Interviewer: What surface does this nanobody cover on its target, the DUF6759 domain-containing protein from Weeksellaceae?

Target sequence: MKKYLFLTAAASLLSSCNMMNYGVYNRFPKYPSYPGNNNTSVTNTEQEYNELMKTYKPETEAVLNDLLNSTNPNALNTSLVVKNESSCNMVLTVSGNNGFKRIPIGTGKVGYAMLRKGIYTLSANVCRKVYRETMNVNTSQQITLSN

Starting nanobody: QVQLVESGGALVQPGGSLRLSCAASGFTSRIIIMRWYRQAPGKEREWVAAIFISSGSTTYEDSVKGRFTISRDDARNTVYLQMNSLKPEDTAVYYCAAVVSLSDDPLDVLNWKIHWGQGTQVTVSS

Predicted complex (target, then binder):
């Protein structure tokens, strides 16, 4: 309980920190961009975002309850919270053995998902830059993406 | 500023019912969730029930599901916890909490604060 309250206040202050713009991009894996990745231009991402938004049901209430509850460490699920501080709409792809989700996140907005615990690759085009990170999601994950 | 005052705590027999109230004042905007918590002697404070203000959706901790009902009366700025089929294990101090947004974006839940009430004692004993 208190841990989530402190994290929320710290996240609010840290999201205005100028290191987020450079640190996030520098932590991306340095894999070459390939023609398929380059074909996902800003226009293609905007189209995907708009299509997903037609049917997208955000899991905001479930995630907020997860963040506010003292979760059982043996629970099978946890939460993912992603703030889009970039100037572009994005689609975050969350892919792993235990699940797959595509989360449309508008500029300046927050995306929310409940995930079964496990290893996932998170990827997105963030204003023509590629974000990709593999992580072990065993506890709630809160990340900020910026350009 | 938000102030929360709980009332309705009492001594009741097992199987009985009790209704707790949480009167809110100073509500100016942007309450996201109203919640009830409880803390039994020697135990950690635990979540009991929640109601989302915009959707009206309710959720419950498993041990109270089907016995407890959270509700809200907007006209009175009051949240209720109806407790039925009370058990000795329900003995605790019950706290009302309000989660408020600190942000202009009502969907930015990373910018929020919890306000706590003072608590009201519920004792289930013969």
């Amino acid at each position: 309980m208190k841990k989530y309250l402190f994290l929320t206040a710290a996240a609010s202050l840290l999201s205005s920190c100028n290191m987020m713009n450079y640190g996030v991009y520098n932590r991306f894996p340095k894999y070459p961009s390939y023609p398929g990745n380059n074909n996902t231009s800003v226009t293609n991402t905007e189209q995907e975002y708009n299509e997903l938004m037609k049917t997208y049901k955000p899991e905001t209430e479930a995630v907020l309850n997860d963040l506010l509850n003292s979760t059982n460490p043996n629970a099978l699920n946890t939460s993912l919270v992603v703030k889009n501080e970039s100037s572009c709409n994005m689609v975050l792809t969350v892919s792993g053995n235990n699940g797959f989700k595509r989360i449309p996140i508008g500029t300046g907005k927050v995306g929310y998902a409940m995930l079964r615990k496990g290893i996932y690759t998170l990827s997105a085009n963030v204003c023509r830059k590629v974000y990709r990170e593999t992580m072990n999601v065993n506890t709630s994950q809160q990340i900020t993406l910026s350009n | 500023q938000v102030q929360l005052v709980e009332s309705g705590g009492a001594l009741v027999q097992p199987g009985g019912s009790l209704r707790l109230s949480c009167a809110a004042s100073g509500f100016t905007s942007r309450i996201i969730i109203m919640r009830w918590y409880r803390q039994a002697p020697g135990k950690e404070r635990e979540w009991v029930a929640a109601i989302f203000i915009s959707s009206g959706s309710t959720t419950y901790e498993d041990s109270v599901k089907g016995r407890f009902t959270i509700s809200r009366d907007d006209a009175r700025n009051t949240v209720y916890l109806q407790m039925n089929s009370l058990k000795p294990e329900d003995t605790a101090v019950y706290y009302c909490a309000a989660v408020v947004s600190l942000s202009d974006d009502p969907l930015d839940v990373l910018n929020w604060k919890i306000h706590w009430g003072q608590g009201t004692q519920v004792t289930v004993s013969s």

Designer: It covers a helical stretch that mixes leucines with polar side chains, along with nearby strand residues. All structures and binding effects here are computed predictions, not laboratory measurements. Numbering is sequential along each chain, with no antibody scheme.

Interviewer: With the starting nanobody as the reference, what do S57D and V99T do?

Designer: Predicted affinity is far lower. In the reference, S57 in CDR2 hydrogen-bonds to target E61, and V99 in CDR3 rests against target L68. The variant cannot be placed reliably. Aspartate may repel the glutamate, and threonine may put a hydroxyl in a greasy spot, but their effects cannot be separated.

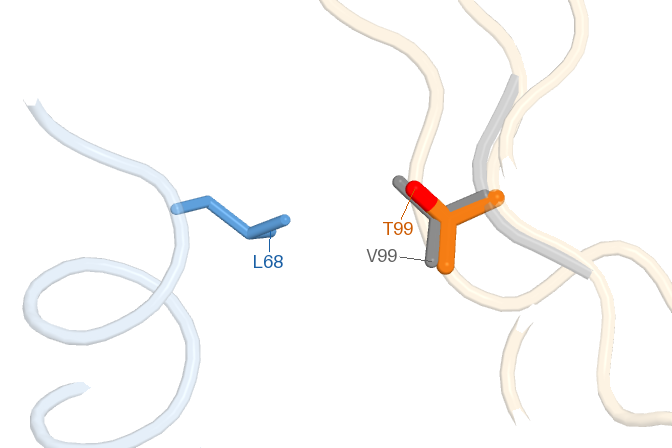
V99T near target L68, overlaid on the reference pose, with the old side chain gray, the new orange and the target blue. These views use one predicted model apiece and draw its polar contacts as dashes; the text follows the consensus of the predictions, so the two can differ.

Interviewer: What about L107D in CDR3?

Designer: It is predicted to bind more tightly and becomes the reference. Either residue hydrogen-bonds to target Y112 through the backbone, so that contact needs no leucine. The pose shifts, and binder L110 gains contact with target V110. The benefit may come from that repositioning.

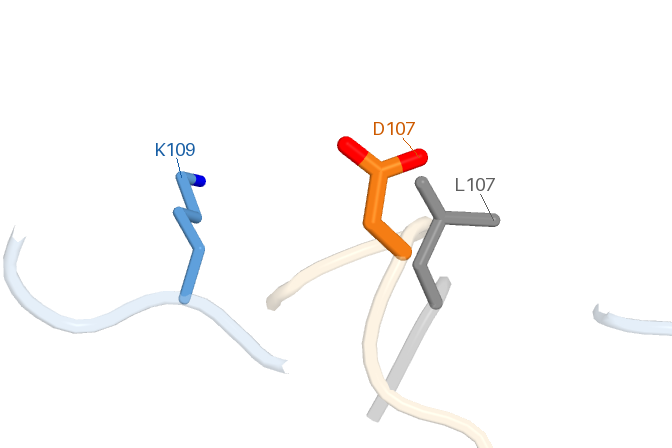
L107D near target K109, with the old binder overlaid on the new pose.

Interviewer: And K113M, further along CDR3?

Designer: Predicted affinity is about the same, so lysine stays. Both side chains lie against Y22 in a target loop, suggesting that this contact does not depend on the positive charge.

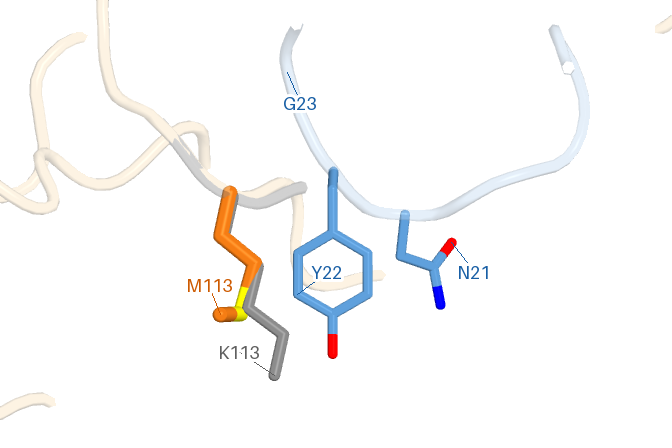
K113M with target N21, Y22 and G23.

Interviewer: How does pairing R35L in CDR1 with N111I in CDR3 fare?

Designer: The predicted effect is negative. Binder R35 lies against target L68 and hydrogen-bonds to target N69, whereas leucine only grazes N69. Binder N111 skims target G23 and N26, while isoleucine settles against target Y25. Binder Y37 also gains a hydrogen bond to target N69. Losing arginine's contacts may outweigh these gains, though this round isolates neither mutation.

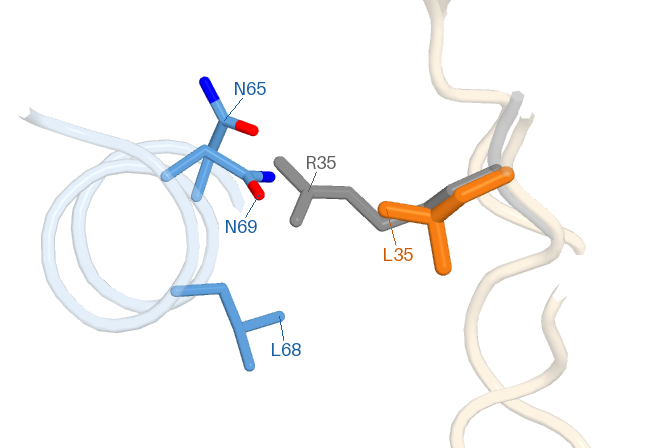
R35L with target N65, L68 and N69.

Interviewer: What happens with K113S?

Designer: The predicted effect is roughly neutral, and the reference stands. Even the small serine touches target Y22, as lysine does. Binder W116, in the framework, loses its hydrogen bond to target N21 without an evident net cost.

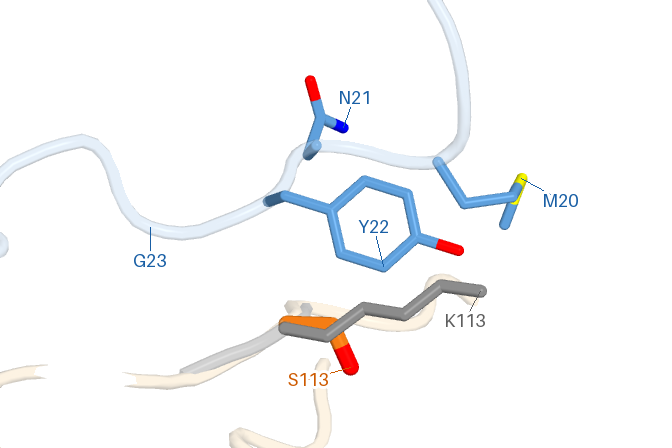
K113S with target M20, N21, Y22 and G23.

Interviewer: And F52W in CDR2 together with D107Y?

Designer: That variant is predicted to bind far more weakly. Binder F52 normally sits against E61, L64 and N65 on the target helix, while D107 has its backbone bond to target Y112. With both mutations, no dependable binding arrangement emerges. Either larger ring could crowd the interface.

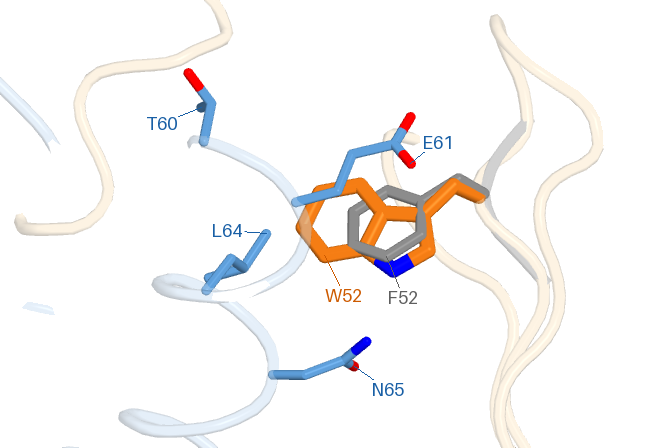
F52W overlaid on the reference pose, with target T60, E61, L64 and N65.

Interviewer: What does K113W do?

Designer: Predicted affinity hardly moves, so it is not kept. Tryptophan retains lysine's contact with target Y22 and also reaches target N21. Touching more of the target does not automatically improve a design.

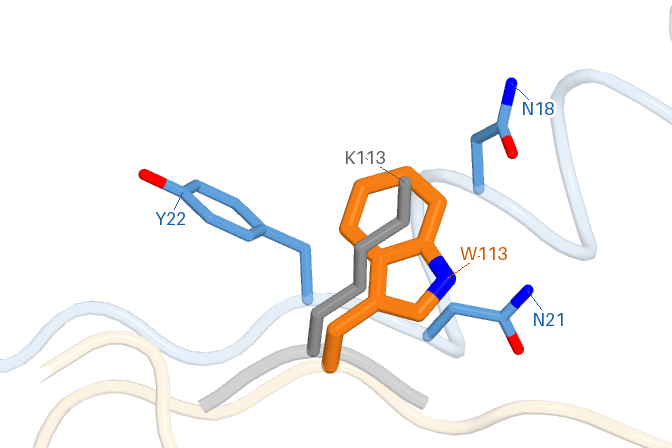
K113W with target N18, N21 and Y22.

Interviewer: How about F52P?

Designer: The predicted effect is strongly negative, and the binder's placement becomes uncertain. Proline removes the aromatic ring covering target E61, L64 and N65. It also restricts the backbone, so lost packing and a distorted CDR2 are both plausible causes.

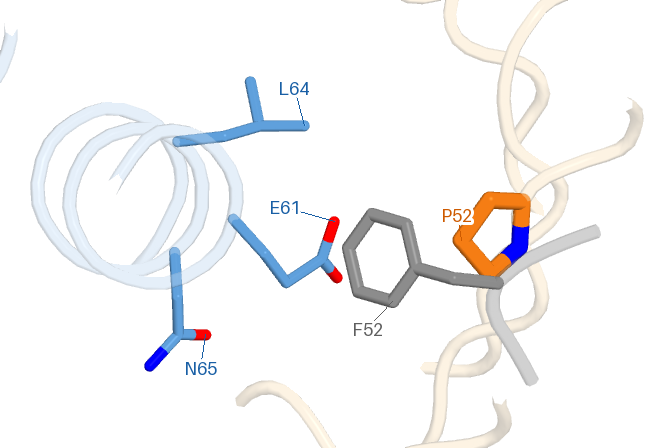
F52P with target E61, L64 and N65.

Interviewer: And F52H?

Designer: Predicted affinity is again far lower, with no trustworthy pose, so F52 stays. Histidine offers a flat ring to the same helical patch, but it is smaller and more polar. An aromatic ring alone appears insufficient, and phenylalanine's size and hydrophobicity probably matter beside target L64.

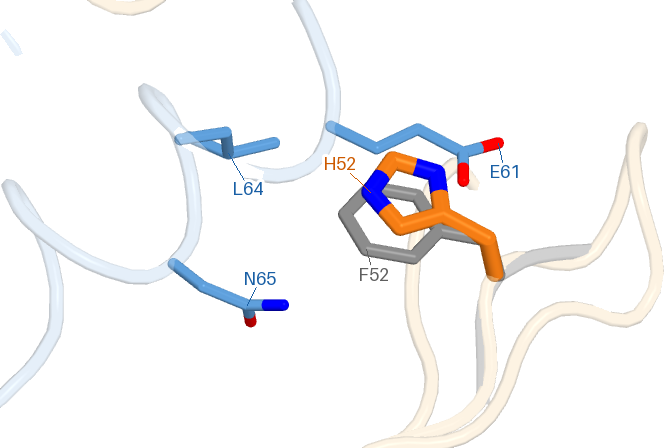
F52H overlaid on the reference pose, with target E61, L64 and N65.

Interviewer: What comes of W112Y in the binder's CDR3?

Designer: Predicted affinity is higher, and this mutation joins L107D in the reference. Tryptophan contacts target Y22, G23, Y25, L64, L67 and L68, bridging loop and helix. Tyrosine gives up Y25 and L67 but keeps the rest, including a backbone-to-backbone hydrogen bond with G23. The smaller ring may fit more comfortably, though the contacts alone do not explain the gain.

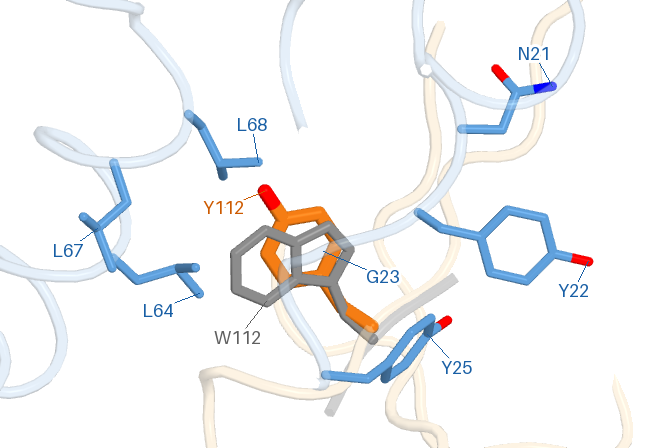
Binder W112Y with target Y22, G23, Y25, L64, L67 and L68.

Interviewer: What about I33V and R35E, both in CDR1?

Designer: The predicted effect is positive, and both enter the reference. Binder I33 presses against target L64, while the shorter valine only brushes L64 and L68. In this reference pose, R35 had hydrogen-bonded to target N65 and N69 and touched L68; glutamate keeps just the N69 bond. An asparagine amide can both donate and accept hydrogen bonds, so it can partner either charge.

Elsewhere, binder F52, T59 and L110 gain packing against target L64, N65 and L67, respectively. Smaller CDR1 side chains may let these residues settle closer, but neither mutation can take the credit alone.

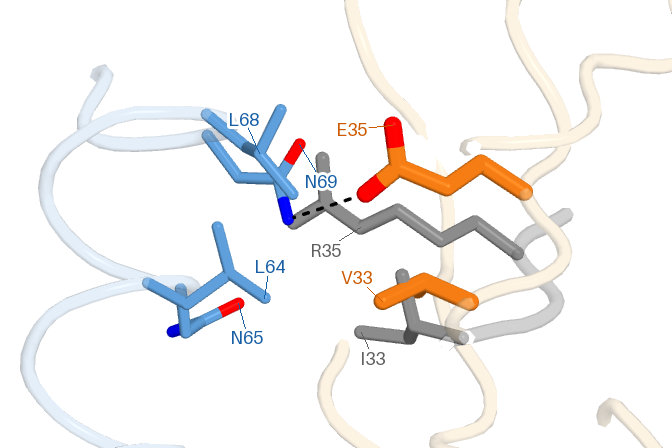
R35E and I33V with target L64, N65, L68 and N69.

Interviewer: How do V109L and Y112F in CDR3 fare?

Designer: The pair is predicted to bind more weakly and is dropped. Binder V109 contacts target T60, L64 and Y112, with a backbone hydrogen bond to that tyrosine. Leucine keeps only T60 and L64. At binder position 112, phenylalanine preserves tyrosine's contacts. The lost link to target Y112 is a plausible cause, although the missing binder hydroxyl could also matter.

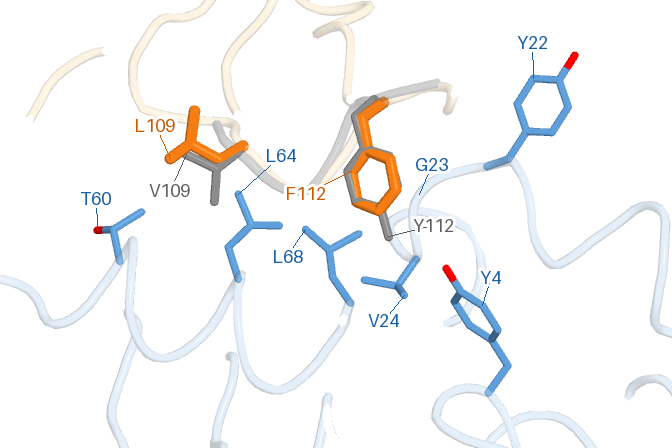
Binder Y112F and V109L with target Y22, G23, T60, L64 and L68.

Interviewer: What does E35D do?

Designer: Predicted affinity is lower, so glutamate stays. Aspartate has the same charge but is one methylene shorter, and the hydrogen bond to target N69 fades to a glancing contact. This suggests that reach matters here.

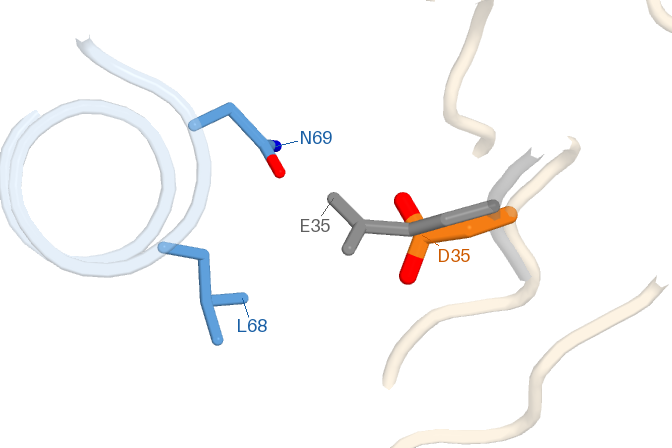
E35D with target L68 and N69.

Interviewer: And S54R in CDR2 with D105E in CDR3?

Designer: Predicted binding is essentially unchanged, and neither is kept. Binder S54 only skims target E61, and arginine finds no lasting partner. Either acid at binder position 105 forms a salt bridge with target K109, whose flexible side chain may accommodate the difference in length.

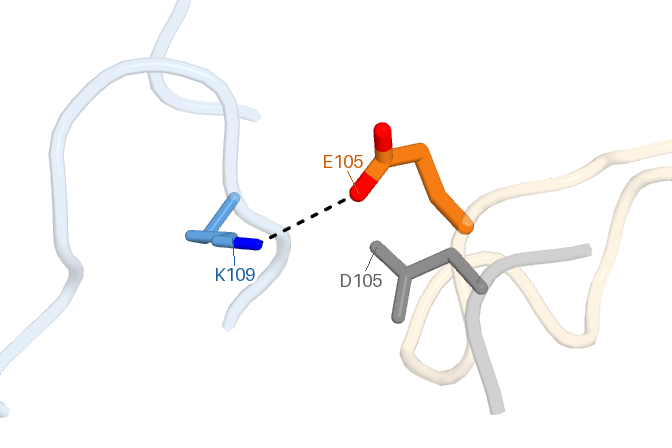
D105E with target K109.

Interviewer: What happens with Y112E in the binder?

Designer: It is predicted to bind far more weakly. Tyrosine's packing across target Y22, G23, L64 and L68 is lost, along with the backbone bond to G23. Glutamate merely grazes target L7, T8 and L64 in a shifted pose. Binder I32 gains contact with target L64, but binder L102 and K113 leave target Y22, and L110 leaves target L67. A charged group probably cannot replace a ring against this largely hydrophobic patch.

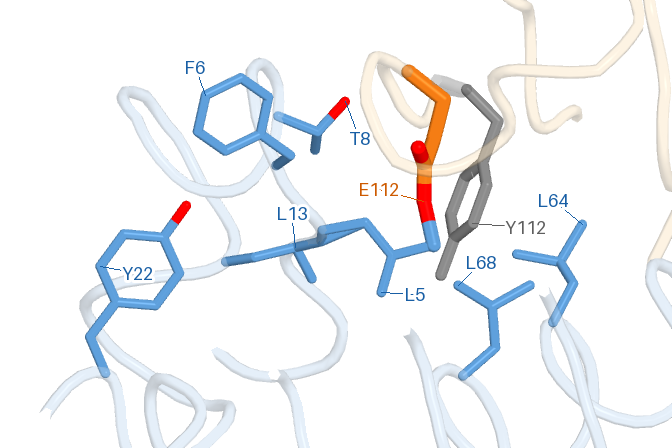
Binder Y112E with target residues including T8, Y22, L64 and L68.

Interviewer: And K113Y?

Designer: Predicted affinity stays about level, so the reference is unchanged. The pose shifts, and tyrosine meets target F6 where lysine meets target Y22. Binder L102 loses target Y22, while L110 loses target L67 and V81. The contacts do not explain why these losses cost so little.

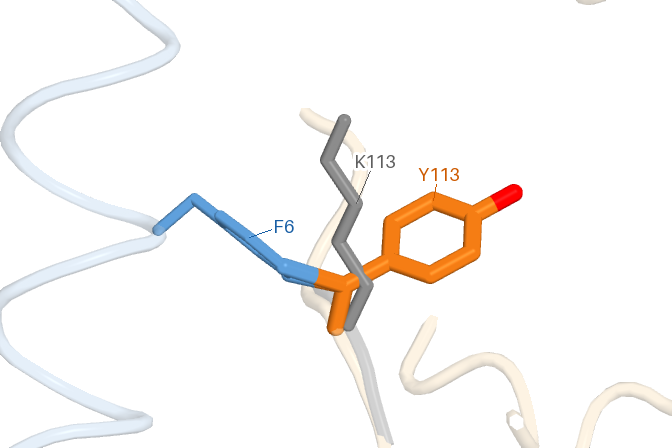
K113Y with target F6, with the old binder overlaid on the new pose.

Interviewer: Which design comes out best overall?

Designer: The one carrying I33V, R35E, L107D and W112Y, which is predicted to bind far more tightly than the starting nanobody and has a confidently modelled interface.

Its sequence: QVQLVESGGALVQPGGSLRLSCAASGFTSRIIVMEWYRQAPGKEREWVAAIFISSGSTTYEDSVKGRFTISRDDARNTVYLQMNSLKPEDTAVYYCAAVVSLSDDPDDVLNYKIHWGQGTQVTVSS

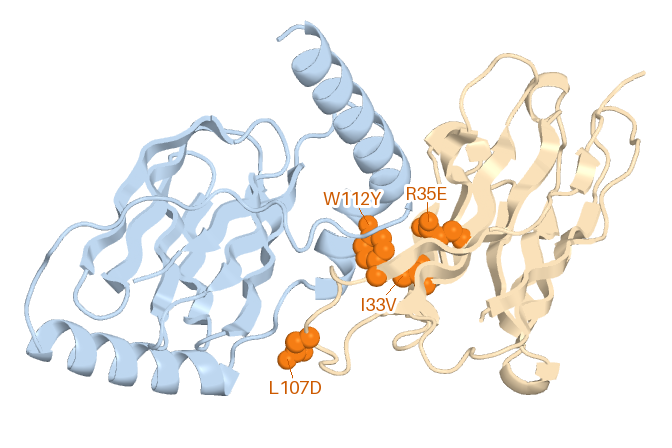
The whole final complex, with the target pale blue, the binder pale orange and the side chains that differ from the start as orange spheres.

Interviewer: So what does this target want from a binder?

Designer: The predictions favor hydrophobic cover over target L64 and L68, supplied by phenylalanine at binder position 52, tyrosine at 112 and valines at 99 and 109, though the valines are only changed in paired mutations. Binder L110 extends that cover to target L67 and V81.

Around this patch, they favor polar groups that reach their partners: binder E35 to target N69, S55 to target E61, T59 to target N65, and an acid at 105 to target K109. Aspartate is preferred to leucine at binder position 107, while 113 tolerates varied side chains without gain. The predictions argue against proline or histidine at binder position 52, glutamate at 112, and shortening the acid at 35.